The target was a nuclear transport factor 2 family protein from Streptomyces.

Target sequence: MIAQKCPQDAGPTTGQGDHGLGMLKPFAALLAPLLSEGFVHHRPDSTSSTKAEWLAALQAALVPLADMQVEVHHLLADGDHVVLHSRRRLPDGGPEIVVVNIWRIDGGLVAECWEIIEPVAQAAANLVWWEATEG

Starting minibinder: SELDEVISLLREVRDSSGGGSSPSRRRPIVAYIEYLTIIASNPRKREVLEELPNNPDFKEILEELRED

Structure prediction before any mutation:
């Protein structure tokens, strides 16, 4: 039974019948058991997210990240920490980034994650660091 | 099936951990999170994503990751 109505020329800005977004909860249910209750994600801008906030942000991101491609360059471990170095791109000429995630594992659960992101389109401009700090 | 394919790939990730040592299992849990994120970002695998949490084979794999 499909109650979905395609709002083509509804005039209102209301997004009624958006059933696709309501089905994002299965992703959170798959990830939540792998994360400690005190899980913290350190975002690239030095702010942080709780477990619930991070899971919600990932769920919201699934739509704009549709068909994301991931290439893993390195997956390294030392003690309780895992480093994932990857390149991620969206199809059809979309954005591409290089990502480093550092994960801390405690008691078999992911307790903490740090994320560094470099957009590929900005990478050449970042080389000025080597020029600006010393001539 | 799509579900069977996903379960098989998750088993391969688990088995690549190399013998059950606690340090070696840290990489598999991160790989699982990443692979699940890739599946979730694929709109054509929506039904698989909805079925995985209740799948007994998936639950077994998940418990093995968490115990070691």
């Amino acid at each position: 039974m499909i109650a979905q109505k395609c709002p083509q020329d509804a005039g209102p800005t209301t997004g009624q019948g958006d059933h696709g977004l309501g089905m994002l909860k299965p992703f959170a249910a798959l990830l939540a058991p792998l994360l400690s209750e005190g899980f913290v994600h350190h975002r690239p801008d030095s702010t942080s997210s709780t477990k619930a906030e991070w899971l919600a942000a990932l769920q919201a991101a699934l739509v704009p990240l549709a068909d994301m491609q991931v290439e893993v360059h390195h997956l390294l471990a030392d003690g309780d920490h895992v480093v994932l170095h990857s390149r991620r791109r969206l199809p059809d000429g979309g954005p591409e980034i290089v990502v480093v995630n550092i994960w801390r594992i405690d008691g078999g659960l992911v307790a903490e994650c740090w994320e560094i992101i470099e957009p590929v389109a900005q990478a050449a401009a970042n080389l000025v660091w080597w020029e600006a700090t010393e001539g | 099936s799509e579900l069977d394919e996903v379960i098989s790939l998750l088993r391969e990730v688990r088995d690549s951990s190399g013998g059950g040592s606690s340090p070696s299992r840290r990489r598999p849990i991160v790989a699982y999170i990443e692979y699940l994120t890739i599946i979730a970002s694929n709109p054509r695998k929506r039904e698989v994503l909805e079925e995985l949490p209740n799948n007994p084979d998936f639950k077994e794999i998940l418990e093995e990751l968490r115990e070691d």

All structures and binding effects described here were computed, and none has been tested by experiment.

## Mutant 1: I29M, T37Y

With I29M and T37Y, the binder ranked lower than the starting design, which remained the reference. Both positions lay on binder helix 2, where Ile29 had rested against target Leu34 and Val110, and Thr37 against target Phe27. Two compact, β-branched side chains became longer ones, which may have fitted these surfaces poorly, but the mutant could not be placed reliably enough to tell.

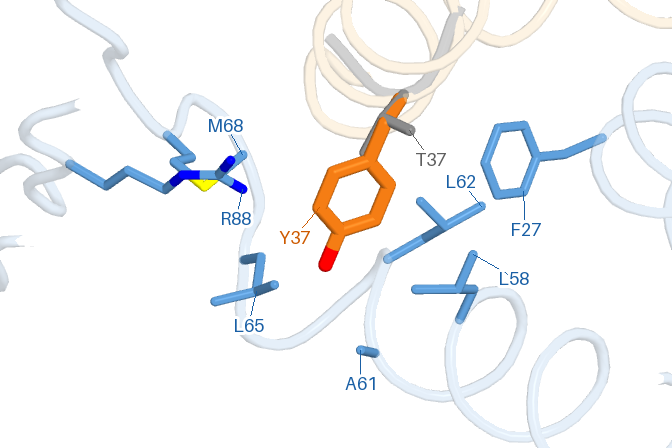
T37Y near target Phe27 and Leu62, with the old side chain gray, the new one orange and target residues blue. Here and below, any dashes link polar atoms that lie close in one sampled model; the text goes by what most predictions agree on, which may be fewer bonds.

## Mutant 2: L36F, R44I

The pair L36F and R44I scored far below the reference and was dropped. Leu36, on binder helix 2, had contacted target Leu31, while binder loop residue Arg44 had no consistent partner. Phenylalanine kept position 36 hydrophobic, but its rigid ring may have been too bulky. No dependable model of the complex emerged.

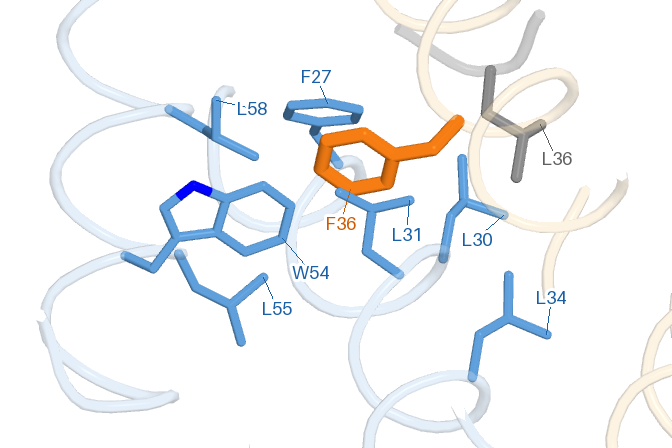
L36F, overlaid on the reference pose, beside target Phe27, Leu30 and Leu31.

## Mutant 3: I29L, S41Q, R66V

Together, I29L, S41Q and R66V were expected to reduce affinity sharply, and the reference stood. Binder Ser41, at the end of helix 2, had made a backbone-to-backbone hydrogen bond with target Asp67, and Arg66 on binder helix 4 had bonded to the backbone of target Pro33. I29L moved a branch point next to target Leu34 and Val110. With the mutant's placement uncertain, the loss could not be assigned to any one substitution.

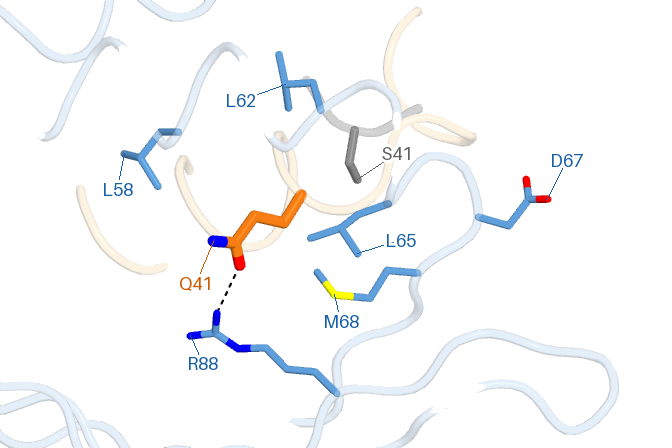
S41Q with target Leu62, Asp67 and Met68.

## Mutant 4: P43Q, L49Y, L65R

A mutant carrying P43Q, L49Y and L65R ranked much lower and was set aside. Leu49, on binder helix 3, had lain against target Phe27 and Leu30, a nonpolar patch that might not accommodate tyrosine's ring and hydroxyl. Binder Pro43 had met target Ala66, and binder Leu65 had only grazed target Gly108. The new contacts were unresolved.

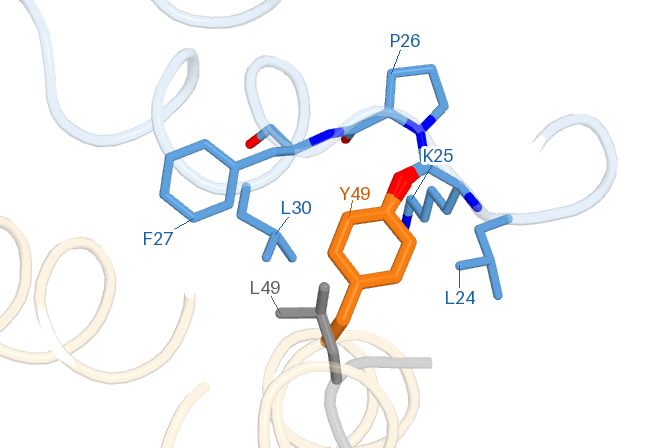
L49Y beside target Pro26, Phe27 and Leu30.

## Mutant 5: I38V, L49Y, E50W

Combining I38V, L49Y and E50W gave a design that scored far below the reference, which was retained. Valine removed a carbon from the binder side chain touching target Val70. The other substitutions put adjacent aromatics on helix 3, where it had met target Pro26, Phe27 and Leu30. Crowding was plausible, although there was no trustworthy pose to confirm it.

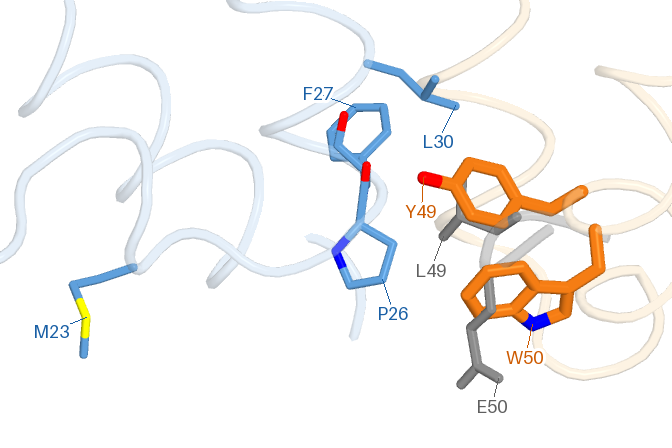
L49Y and E50W near target Pro26, Phe27 and Leu30.

## Mutant 6: R44L, R46Y, E50R

The substitutions R44L, R46Y and E50R were expected to reduce affinity greatly and were not kept. Neither original binder arginine had engaged the target consistently, and binder Glu50 had simply leaned on target Pro26. The charges around the start of helix 3 changed considerably, but these contacts did not explain the loss, and the new binding mode was unclear.

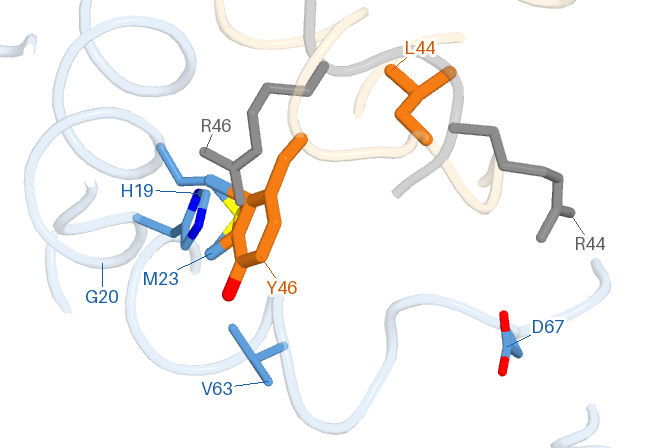
R46Y and R44L with target His19, Met23 and Asp67.

## Mutant 7: R46E, R66A

With R46E and R66A, the design ranked far lower, leaving the reference unchanged. Alanine could not reproduce binder Arg66's side-chain hydrogen bond to target Pro33, and offered less surface to Pro33 and Leu34. R46E reversed a charge that had no regular target partner. Either could have mattered, as the complex was poorly defined.

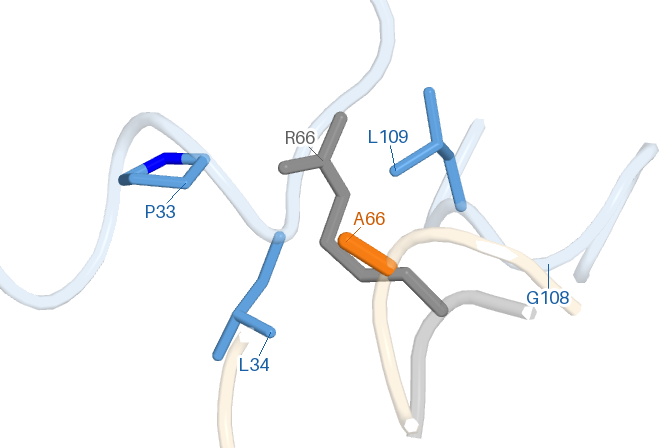
R66A, superimposed on the reference pose, near target Pro33 and Leu34.

## Mutant 8: I29Q, L65E

The I29Q and L65E mutant scored far below the reference and was discarded. Binder Leu65 had been marginal to the interface, whereas Ile29 had sat against target Leu34 and Val110. An amide buried there would give up water without finding side-chain hydrogen-bond partners. That was a likely cost, though only an inference without a reliable structure.

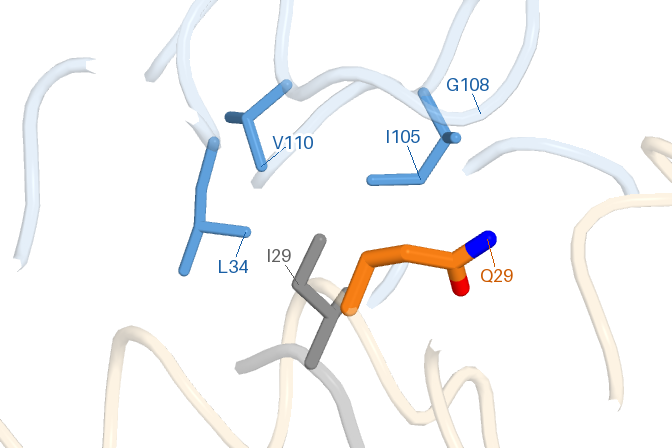
I29Q among target Leu34, Ile105 and Val110.

## Mutant 9: R27L, L36K

Introducing R27L and L36K was expected to reduce affinity substantially, so neither was carried forward. Binder Arg27 had stretched along target strand residues Leu75, Leu76 and Ala77, a reach leucine may have lacked. Lysine brought a charge to the position that had faced target Leu31, where burial would be costly. The prediction gave no convincing orientation for this mutant.

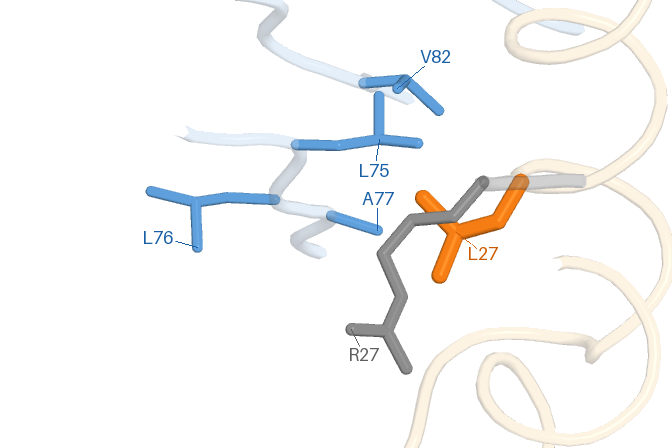
R27L beside target Leu75, Leu76 and Ala77.

## Mutant 10: Y32L, E34Q

With Y32L and E34Q, both on helix 2, the binder ranked higher and became the new reference. Binder Tyr32 had made no lasting contact, but Leu32 reached target Leu34, extending the hydrophobic interface. Binder Gln34 kept the glutamate's contact with target Leu84 and replaced its salt bridge to target Arg88 with a hydrogen bond. A neutral amide is generally cheaper to bury than a carboxylate, which may have suited a site bordered by both leucine and arginine. The two contributions could not be separated.

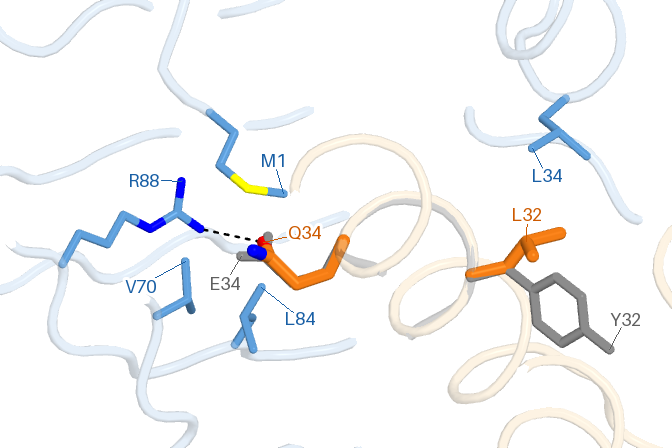
E34Q and Y32L with target Leu34, Leu84 and Arg88.

## Mutant 11: P43W, D68L

Adding P43W and D68L produced a mutant that scored far below the new reference and was rejected. Binder Pro43 lay at the edge of the interface by target Ala66 and Asp67, and the binder's terminal Asp68 had just brushed target Gly107 and Gly108. Such light contacts did not account for so large a drop, and the new side chains could not be located with confidence.

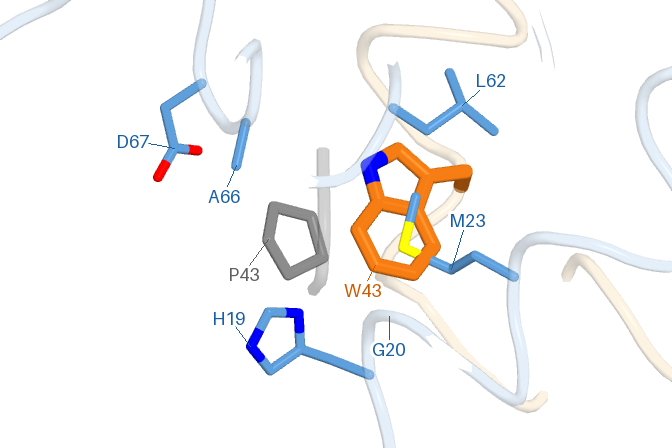
P43W, laid onto the reference pose, near target Ala66 and Asp67.

## Mutant 12: I38R, A40W

The combination of I38R and A40W ranked much lower and went no further. On binder helix 2, Ile38 had touched target Val70, and Ala40 had tucked against target Phe27 and Leu62. A charge beside valine and an indole in place of a methyl group could each have kept the helix from seating, although the model was too uncertain to show this.

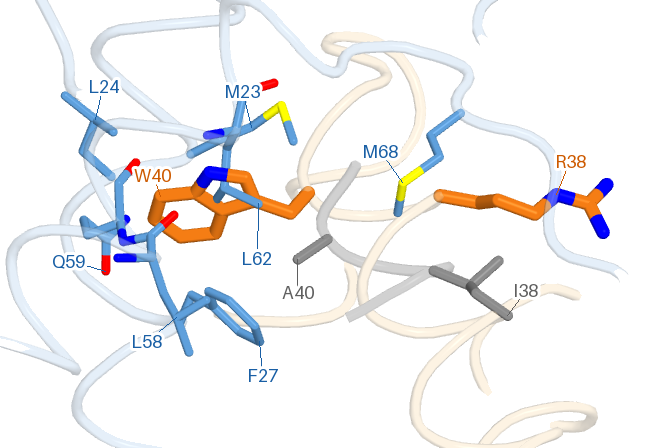
A40W and I38R, overlaid on the reference pose, with target Phe27, Leu62 and Met68.

## Mutant 13: R27Y, L49N

Together, R27Y and L49N were expected to reduce affinity markedly, and the reference held. Tyrosine replaced the flexible binder arginine that had followed target Leu75 through Ala77. Asparagine put a short polar group where binder Leu49 had covered target Pro26, Phe27 and Leu30. No credible pose resulted. As with the L49Y mutants, the outcome fitted a preference for an aliphatic residue at position 49, without isolating it.

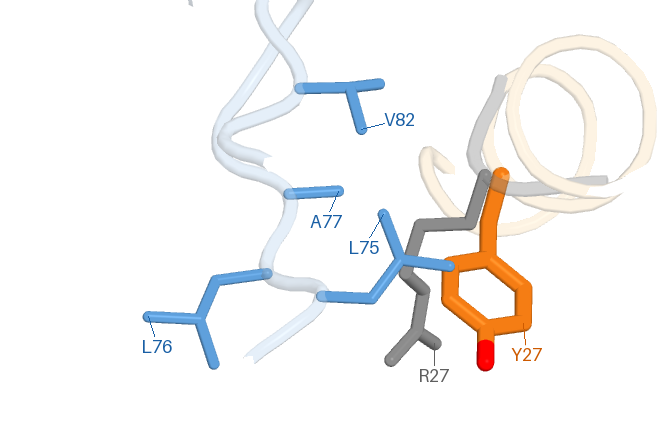
R27Y alongside target Leu75, Ala77 and Val82.

## Mutant 14: S17V, V30L, I33W

The mutant bearing S17V, V30L and I33W scored far below the reference and was abandoned. Ser17, on binder helix 1, had no stable target contact, but the other sites were central. Binder Val30 had nestled against target Leu75, Val82, Leu84 and Trp103, and binder Ile33 against target Leu31, Leu34 and Trp103. Enlarging both may have overfilled this hydrophobic region, though the mutant's arrangement remained undetermined.

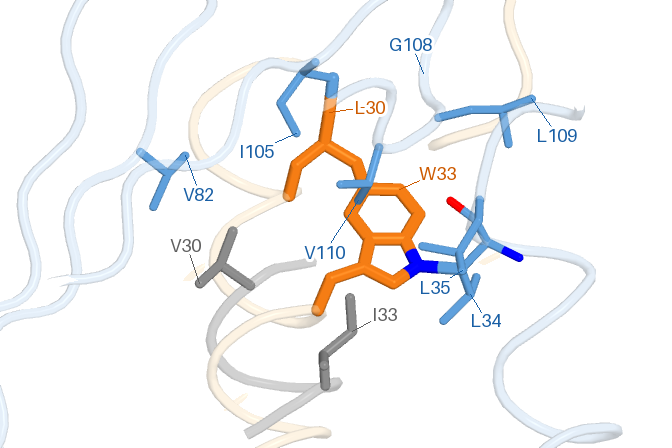
I33W and V30L near target Leu34, Val82 and Val110.

## Mutant 15: I33L, L65A

With I33L and L65A, the design ranked far lower and was not adopted. Binder Leu33 still touched target Leu31, Leu34 and Trp103, and binder position 65 had no persistent contact before or after. The differences appeared earlier in helix 2: Arg26 lost its packing and hydrogen bond to target Gly79, Arg27 lost target Leu75, and Val30 gained target Ile105. The altered branching may have nudged the helix, although an effect of Ala65 on the binder's own fold was also possible.

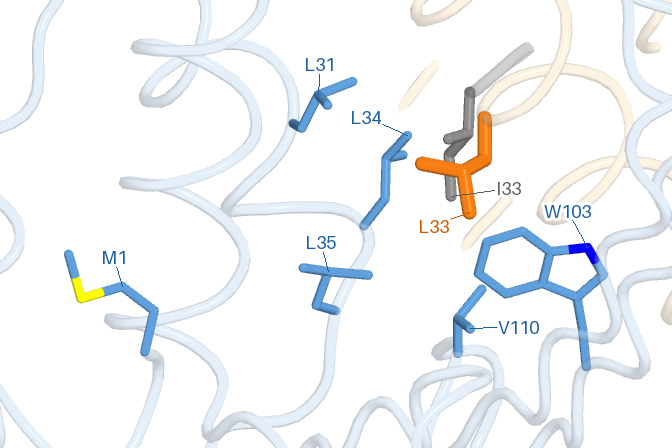
I33L among target Leu31, Leu34 and Trp103.

## Mutant 16: L36A, R46M

The pair L36A and R46M was expected to reduce affinity steeply and was left behind. In this reference, binder Leu36 contacted target Leu30 and Leu31, and binder Arg46 reached target Met23. Alanine was probably too short to cover both leucines, though the new interface could not be modeled reliably. Mutants with aromatic, charged and small residues at position 36 had now all fared badly, each alongside another substitution.

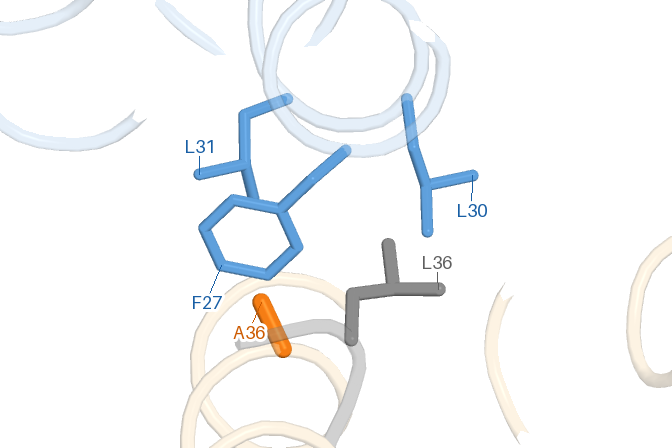
L36A facing target Phe27, Leu30 and Leu31.

## Mutant 17: A31Q, N42S

The A31Q and N42S mutant scored above the reference and replaced it. Ala31, on binder helix 2, had scarcely reached target Leu75, whereas the longer glutamine lay against it. Glutamine can pack through its methylenes while leaving its amide in water, which may have suited this site. Binder loop position 42 only skimmed target Asp67 with either residue, and binder Arg27 lost contact with target Leu76. The added packing was a plausible explanation, but A31Q was not tested alone.

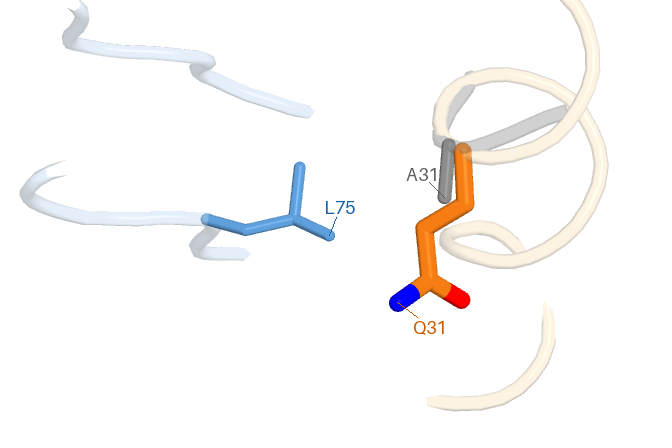
A31Q next to target Leu75.

## Mutant 18: P23A, P43R, R66V

Together, P23A, P43R and R66V were expected to enhance affinity, and all were kept. Where binder Pro43 had made only glancing contact, Arg43 packed against target Ala66 and Asp67, adding a backbone hydrogen bond and a salt bridge with Asp67. A long, positive side chain plausibly complemented this acidic loop residue.

Binder Arg66 no longer had a steady partner in the reference, and Val66 gained a nonpolar contact with target Pro33. R66V had also appeared in mutant 3, so that loss probably reflected its companions or the different background. Meanwhile, binder Ala23 kept only a trace of the proline's contact with target Gly79, and binder Val30 lost target Leu75. The gain could be credited only to the whole set.

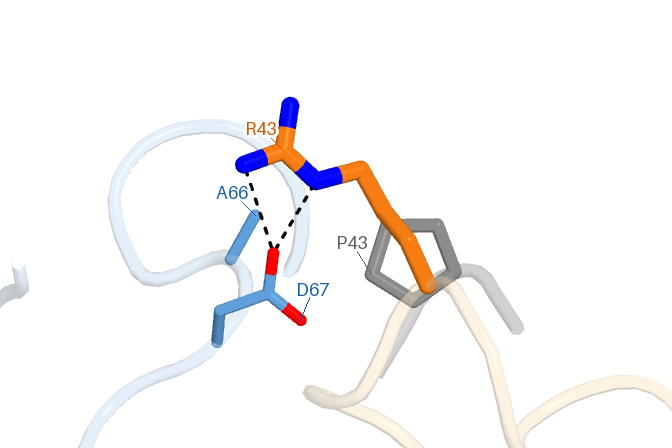
P43R with target Ala66 and Asp67.

## The final design

Mutant 18 was the best design overall and ranked far higher than the start, with a confidently predicted interface. It carried P23A, A31Q, Y32L, E34Q, N42S, P43R and R66V.

Final sequence: SELDEVISLLREVRDSSGGGSSASRRRPIVQLIQYLTIIASSRRKREVLEELPNNPDFKEILEELVED

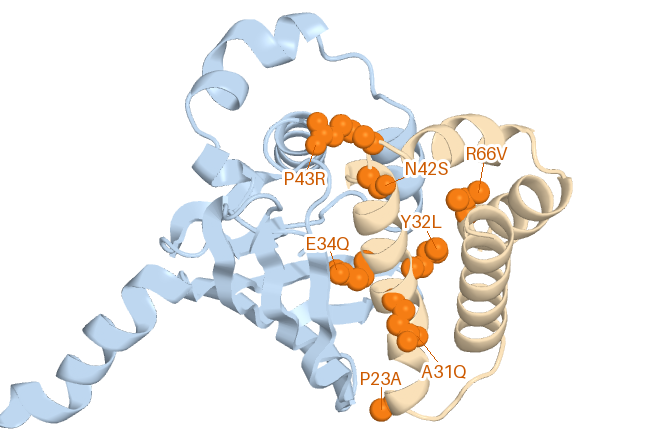
The final complex, with the target pale blue, the binder pale orange and side chains that differ from the start as orange spheres.

## What the target wanted from a binder

The predictions favored a closely fitted hydrophobic face on binder helix 2. Ile29, Val30 and Ile33 supplied β-branched side chains to the surface formed by target Leu31, Leu34, Val82, Leu84, Trp103 and Val110. Binder Leu32 and Leu36 extended that face, while compact Thr37 and Ala40 met target Phe27 and binder Ile38 met target Val70. From helix 3, Leu49 covered target Phe27 and Leu30.

Around this core, the favored design paired binder Arg26 and Arg43 with target Asp80 and Asp67, respectively, and neutral Gln34 with target Arg88. It retained the backbone hydrogen bond from binder Ser41, laid the long side chains of Arg27 and Gln31 against target Leu75, and placed Val66 on target Pro33.

Because every mutant combined substitutions, preferences at single positions remained inferences. Overall, the predictions favored adding contacts at the rim while leaving the core alone. They disfavored mutants with extra bulk at binder positions 30, 33, 36, 37, 40 or 49, with polar or charged residues at 29, 36, 38 or 49, or with shortened side chains at 36 or 38. Even mutants that exchanged isoleucine for leucine at 29 or 33 ranked far lower.